# A minibinder against ribosomal protein uL24

The target was large ribosomal subunit protein uL24 from Burkholderia mallei.

Target sequence: MNKIRKGDEVIVITGKDKGKRGVVLAVGAEHVTVEGINLVKKHVKPNPMKGTTGGVEAKTMPLHISNVALVDANGKASRVGIKVEDGKKVRFLKTTGAVLSA

Starting binder sequence: SRRERRIERITYRIARRYYRRLLREKREKGMSEQDFRFRVYRAARDEIRRRLPEVEPYAPAEHIVEAIRALD

Co-folded model of the target and the binder:
């Protein structure tokens, strides 16, 4: 069971984006994509099949999972634990004990 | 698809309701823009999961985020 999942609220705990928060939009093996974080400029080539003209666009780049933590109800970074509740594995926030939905 | 459009429509309506409700709170309490957006997101996500249990949680995330941007 992955500790960070799509739809989670995370905060960046290190690097130039430290302290920024966002919703996880994608999860890879060792990286996550978080809305509005780790934006880089990318030159986008025109694509006639899509009707795009290209130009410079901001693109959200993946972050290593070690650079983020989940956000608890108090706005603080929290580690994630796994426990069994009603015969099912659930994630919970270690700071508050709050159980996370899938 | 028709299912996707229905989910998007429901998601927008739910997000709009919480957006409007919490906007009043934001103005009264001086809530940061980031805290406001996360409260709207969280409230909408929780209601969608309760009302539409068959929908993958991951699918609503993009729809809710997009809805909030559209309401700005």
């Amino acid at each position: 069971m992955n500790k960070i999942r799509k739809g989670d609220e995370v905060i960046v705990i290190t690097g130039k984006d430290k302290g920024k928060r966002g919703v996880v939009l994608a999860v890879g093996a060792e990286h996550v994509t978080v809305e509005g974080i780790n934006l880089v400029k990318k030159h986008v080539k025109p694509n006639p099949m899509k009707g795009t003209t290209g130009g410079v666009e901001a693109k959200t780049m993946p972050l290593h999972i070690s650079n983020v933590a989940l956000v608890d109800a108090n706005g603080k970074a929290s580690r994630v634990g796994i426990k069994v509740e009603d015969g099912k594995k659930v994630r919970f926030l270690k700071t508050t004990g709050a159980v996370l939905s899938a | 698809s028709r299912r996707e459009r229905r989910i998007e429509r429901i998601t927008y309506r739910i997000a709009r309701r919480y957006y409007r409700r919490l906007l009043r709170e934001k103005r009264e309490k001086g809530m940061s823009e980031q805290d406001f957006r996360f409260r709207v997101y969280r409230a909408a996500r929780d209601e969608i999961r309760r009302r539409l249990p068959e929908v993958e949680p991951y699918a609503p995330a993009e729809h809710i985020v997009e809805a909030i941007r559209a309401l700005d």

All structures and binding outcomes here were computed from models of the complex, not measured.

## Binder helices 2 and 3

The first mutant changed tyrosine 58 to valine and alanine 61 to tyrosine, both in helix 3. Its predicted affinity fell relative to the baseline, the starting design. The mutations moved an aromatic ring about one turn along the helix, but neither design could be placed reliably on the target, so no contacts explained the drop.

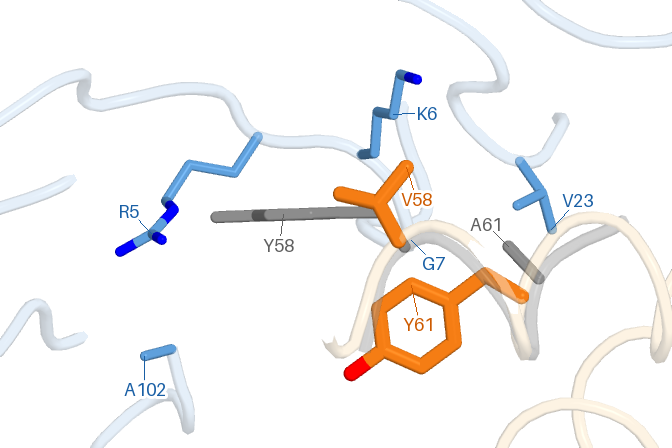
Tyrosine 58 to valine and alanine 61 to tyrosine near target Lys6, Gly7 and Val23, with old side chains gray, new ones orange and target residues blue. Each close-up shows one of several predicted models, with close polar atoms joined by dashes; the text goes by what most predictions agree on, which may be fewer bonds.

The mutant with arginine 42 to glutamate in helix 2 and glutamate 62 to tyrosine in helix 3 was predicted to perform worse than the baseline. One charge was reversed and another removed, and the binding mode remained uncertain.

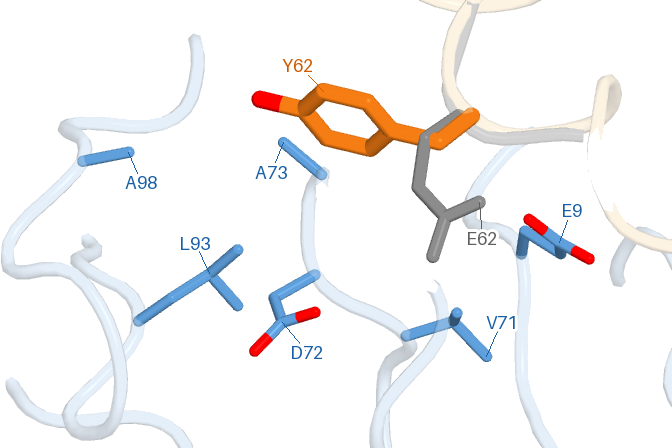
Glutamate 62 to tyrosine near target Glu9, Asp72 and Ala73, with the old binder overlaid on the new pose.

Changing tyrosine 58 to serine and valine 65 to phenylalanine lowered predicted binding. Helix 3 again lost a ring at one position and gained one at another without settling on the target.

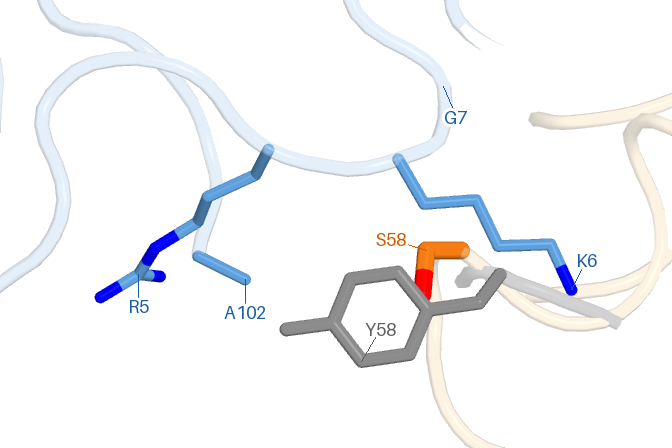
Tyrosine 58 to serine near target Arg5, Lys6 and Gly7.

In this binder, phenylalanine 38 to glutamine, arginine 49 to threonine and arginine 69 to lysine reduced predicted binding. Helix 2 gave up a ring and a positive charge, while the helix 3 swap preserved charge. Without a dependable placement, the cause stayed open.

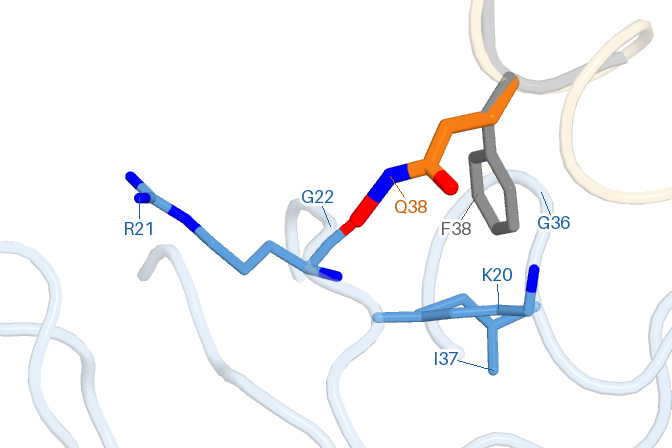
Phenylalanine 38 to glutamine near target Lys20, Arg21 and Gly22, with the binders overlaid.

With glutamine 34 to asparagine, valine 55 to leucine, glutamate 62 to arginine and valine 65 to tyrosine in place, the binder was predicted to outperform the baseline. A well-defined complex appeared. Binder Asn34, in helix 2, lay against target Lys20 and hydrogen-bonded to the backbone of target Arg21. Binder Tyr65, in helix 3, rested on target Val23 and Glu35.

A short amide plausibly suited the exposed strand backbone, and a broad ring the neighboring side chains. The binder's Leu55, in a loop, and Arg62 made no lasting target contact, though no single mutation could be credited. All four were carried forward as the new baseline.

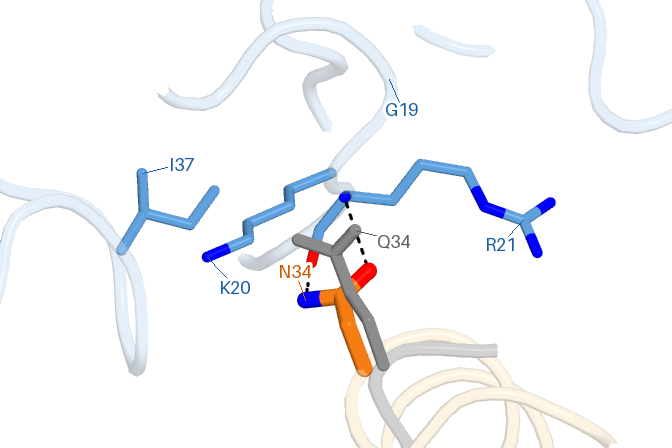
Glutamine 34 to asparagine near target Lys20, Arg21 and Ile37, with the binders overlaid.

## The target strands around Glu9, Arg21 and Glu35

For the mutant with phenylalanine 38 to glutamine, tyrosine 41 to valine and arginine 69 to histidine, predicted affinity fell sharply. In the baseline, binder Phe38 covered target Glu9, Arg21 and Gly22, binder Tyr41 lay on target Glu9 and Val23, and binder Arg69 formed a salt bridge with target Glu35. The mutant had no reliable placement. Glycine leaves room for a flat ring to approach a strand, so losing the aromatic surface probably hurt, as might replacing arginine with a mostly neutral histidine.

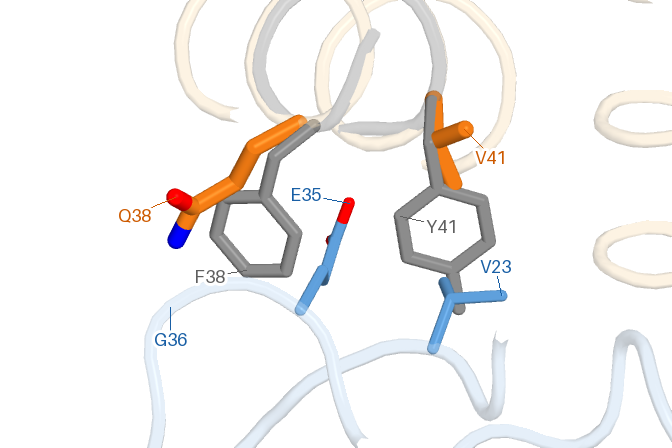
Phenylalanine 38 to glutamine and tyrosine 41 to valine near target Val23, Glu35 and Gly36, with the binders overlaid.

The mutant combining aspartate 35 to glutamate, arginine 42 to glutamate and tyrosine 65 to alanine was predicted to perform far worse than the baseline. Binder Asp35 had formed a salt bridge with target Arg21. Binder Arg42 had formed one with target Glu9 while hydrogen-bonding to the backbone of target Asp72 and Ala73. The defined complex was lost. Glutamate at 42 would likely repel target Glu9 and could not donate those hydrogen bonds, although the longer acid at 35 and the missing ring at 65 may also have contributed.

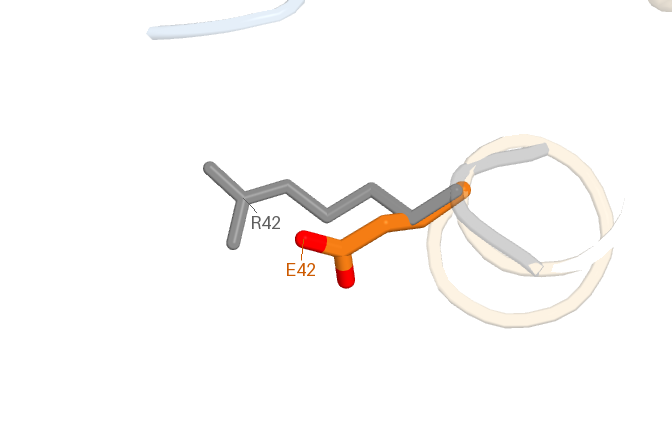
Arginine 42 to glutamate, with the binders overlaid and no target residue close enough to draw.

Here isoleucine 10 to valine, asparagine 34 to glutamine and arginine 62 to glutamate greatly lowered predicted binding. The binder's position became uncertain even though it retained Tyr65. Of the replaced residues, only Asn34 had touched the target consistently, and an extra methylene may have misaligned its amide. Indirect effects from the smaller side chain in helix 1 or the charge reversal in helix 3 were also possible.

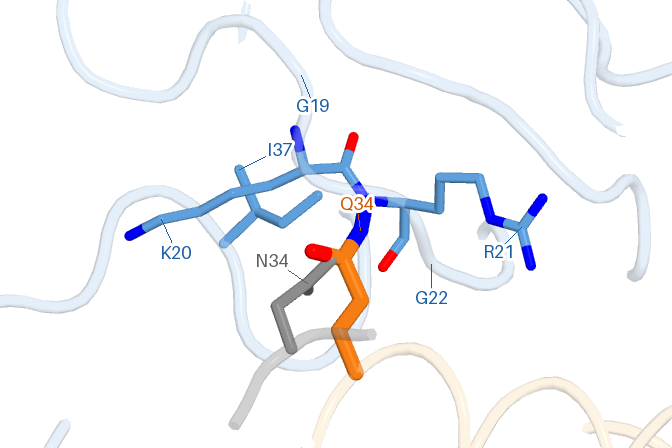
Asparagine 34 to glutamine near target Lys20, Arg21 and Gly22.

In this binder, asparagine 34 to glutamine, isoleucine 48 to leucine and tyrosine 65 to valine reduced predicted binding. Binder Gln34 leaned on target Arg21 without the backbone hydrogen bond, binder Val65 still met target Val23 and Glu35, and position 48 stayed out of the interface.

The binder also shifted. Its Arg42 lost the backbone of target Asp72 and Ala73 and approached the like-charged target Arg21, while its Arg45 lost a salt bridge to target Glu9. New packing of binder Phe38 on target Val23 and a hydrogen bond from binder Tyr41 to the backbone of target Gly7 apparently did not compensate.

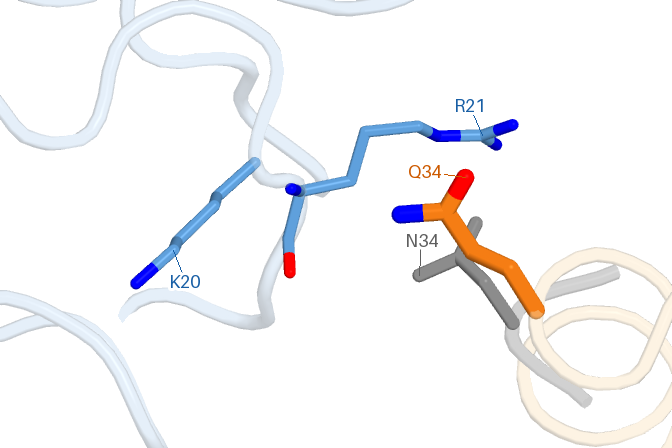
Asparagine 34 to glutamine near target Lys20 and Arg21, with the binders overlaid.

With arginine 45 to histidine and arginine 69 to methionine in place, the binder was predicted to underperform the baseline by a wide margin. The arginines had paired with target Glu9 and Glu35, respectively, and the mutant found no clear seat on the target. Neither replacement offered a dependable positive charge, which suggested that one or both salt bridges helped hold the helices in place.

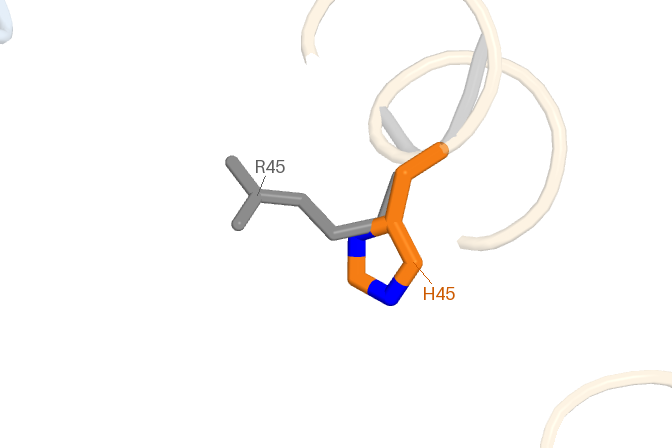
Arginine 45 to histidine, with the binders overlaid and no target residue within drawing range.

For the mutant with only asparagine 34 to glutamine and tyrosine 65 to valine, predicted affinity fell, so the earlier loss had not required Leu48. Binder Gln34 merely grazed target Arg21, while binder Val65 remained against target Val23 and Glu35. The binder shifted again, bringing its Tyr41 onto target Gly7. Its Arg42 left the backbone of target Asp72 and Ala73 and neared target Arg21, which lost its salt bridge to binder Asp35. Together, Asn34 and Tyr65 seemed to keep the binder's charged residues aligned with their partners.

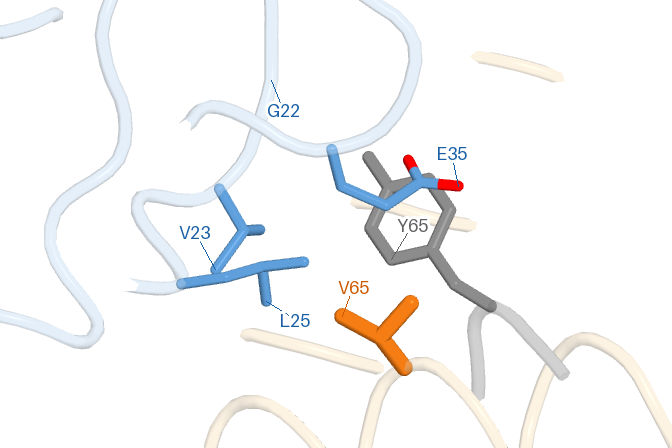
Tyrosine 65 to valine near target Val23, Leu25 and Glu35.

The mutant with asparagine 34 to glutamate, aspartate 35 to tryptophan and arginine 45 to threonine was predicted to perform much worse than the baseline. These helix 2 mutations removed a hydrogen-bond donor and the charges that had paired with target Arg21 and Glu9. No trustworthy binding mode remained, probably because the polar match was lost, though the bulk of tryptophan may have added to the damage.

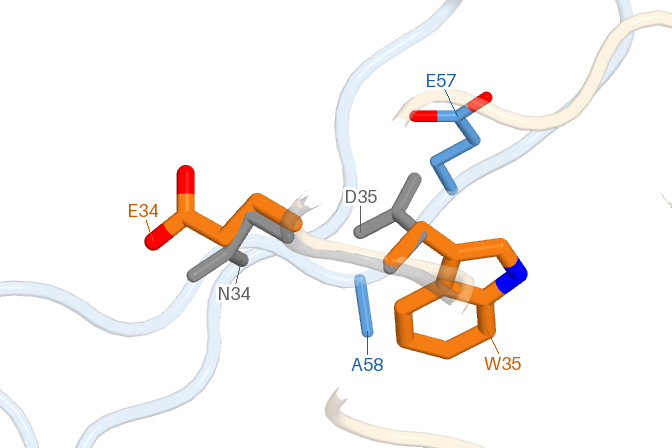
Asparagine 34 to glutamate and aspartate 35 to tryptophan near target Glu57 and Ala58, with the binders overlaid.

Here arginine 42 to lysine and tyrosine 65 to isoleucine lowered predicted binding steeply. The complex became ill-defined despite the preserved charge. Lysine lacks the broad guanidinium group that presumably let binder Arg42 engage target Glu9, Asp72 and Ala73 at once. Its effect could not be separated from the loss of the ring at 65.

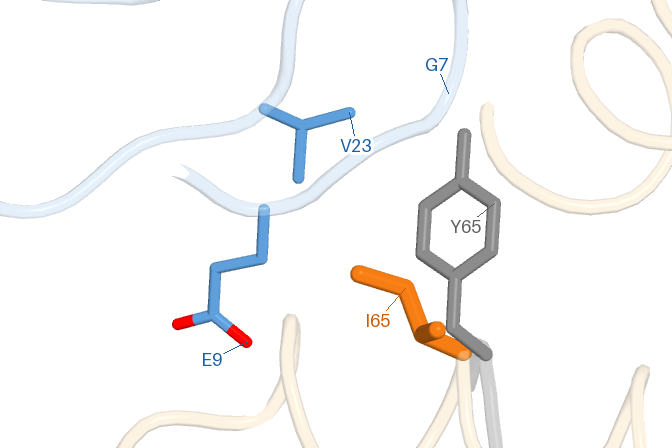
Tyrosine 65 to isoleucine near target Gly7, Glu9 and Val23, with the binders overlaid.

## Helix 3 around positions 58 and 60

In this binder, glutamate 33 to aspartate, arginine 39 to leucine and tyrosine 58 to tryptophan boosted predicted binding. Binder Tyr58 had made no lasting contact, whereas Trp58 lay against Lys6 in a target loop. The larger indole ring offers a good surface for a lysine side chain, making this a plausible source of the gain. Positions 33 and 39 in helix 2 had no steady target partner before or after, but could have helped indirectly. All three mutations entered the baseline.

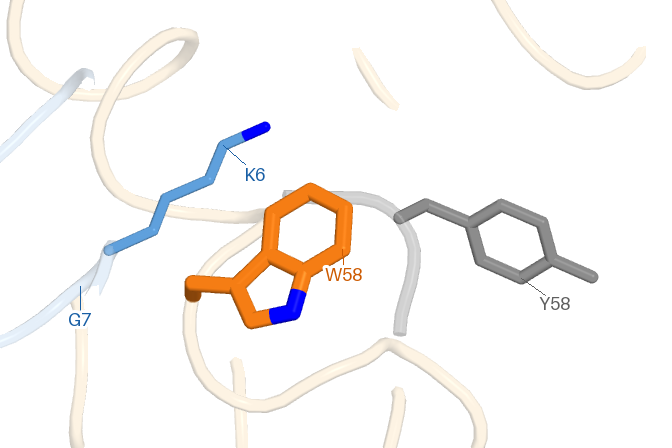
Tyrosine 58 to tryptophan near target Lys6 and Gly7, with the binders overlaid.

With threonine 11 to alanine in helix 1 and proline 60 to methionine in helix 3, the binder was predicted to outperform the baseline by a large margin. Neither position engaged the target before or after, so direct contacts did not explain the gain. Elsewhere, binder Asn34 gained a hydrogen bond to the backbone of target Gly36, binder Tyr41 gained one to target Glu9, and binder Tyr65 lost touch with target Val23. Alanine and methionine favor helices more than threonine and proline do, so the scaffold may have presented its binding face better. This mutant became the baseline.

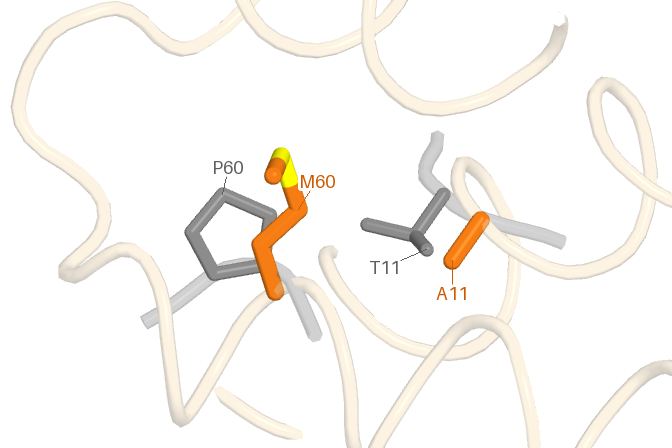
Threonine 11 to alanine and proline 60 to methionine, with no target residue near enough to draw.

## Helix 2 opposite target Lys20 to Gly22

For the mutant with asparagine 34 to tyrosine and phenylalanine 38 to tryptophan, predicted affinity fell far below the baseline. Binder Asn34 had touched target Lys20 and bonded to the backbone of target Arg21 and Gly36, while binder Phe38 had covered target Glu9, Arg21 and Gly22. The mutant could not be placed with confidence. Larger rings probably fitted poorly so close to the target backbone, and tyrosine could not reproduce the amide's bonding.

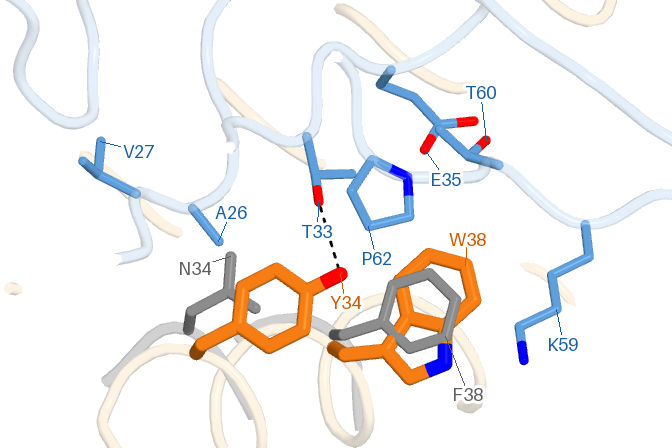
Asparagine 34 to tyrosine and phenylalanine 38 to tryptophan near target Ala26, Glu35 and Lys59, with the binders overlaid.

## The whole interface

The best design was the baseline reached with Ala11 and Met60, which also carried Asp33, Asn34, Leu39, Leu55, Trp58, Arg62 and Tyr65. It was predicted to bind far better than the start, through a confidently modelled interface.

Final binder sequence: SRRERRIERIAYRIARRYYRRLLREKREKGMSDNDFRFLVYRAARDEIRRRLPELEPWAMARHIYEAIRALD

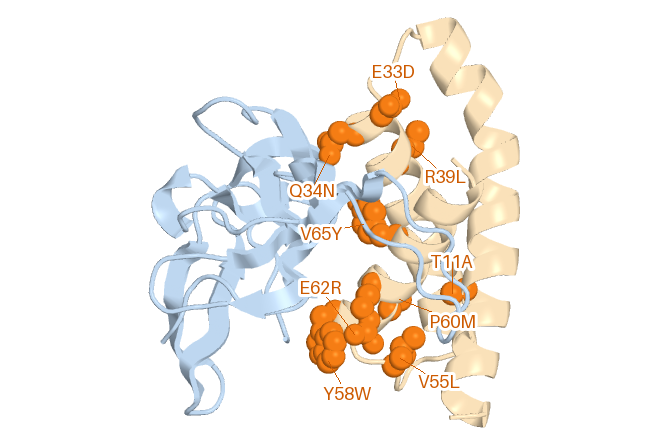
The final complex, with the target pale blue, the binder pale orange and side chains that differ from the start as orange spheres.

The predictions favored a binder that laid helix 2 across the target's strands. That helix needed a short amide at 34 for the backbone of target Arg21 and Gly36, and aspartate at 35 for the charge of target Arg21. Phenylalanine at 38 and tyrosine at 41 covered the patch formed by target Glu9, Gly22 and Val23. Arginines at 42 and 45 paired with target Glu9, the former also reaching the backbone of target Asp72 and Ala73.

On helix 3, the models favored tryptophan at 58 against target Lys6, a small alanine at 61 against target Val23, and tyrosine at 65 with arginine at 69 against target Glu35. Helix-friendly residues at 11 and 60 appeared to help from outside the interface.

The predictions disfavored mutants that lengthened or enlarged residue 34, replaced the rings at 38, 41 or 65, or disturbed the salt-bridging residues, even with lysine for arginine. Because mutations always came in groups, each preference at a single position remained an inference.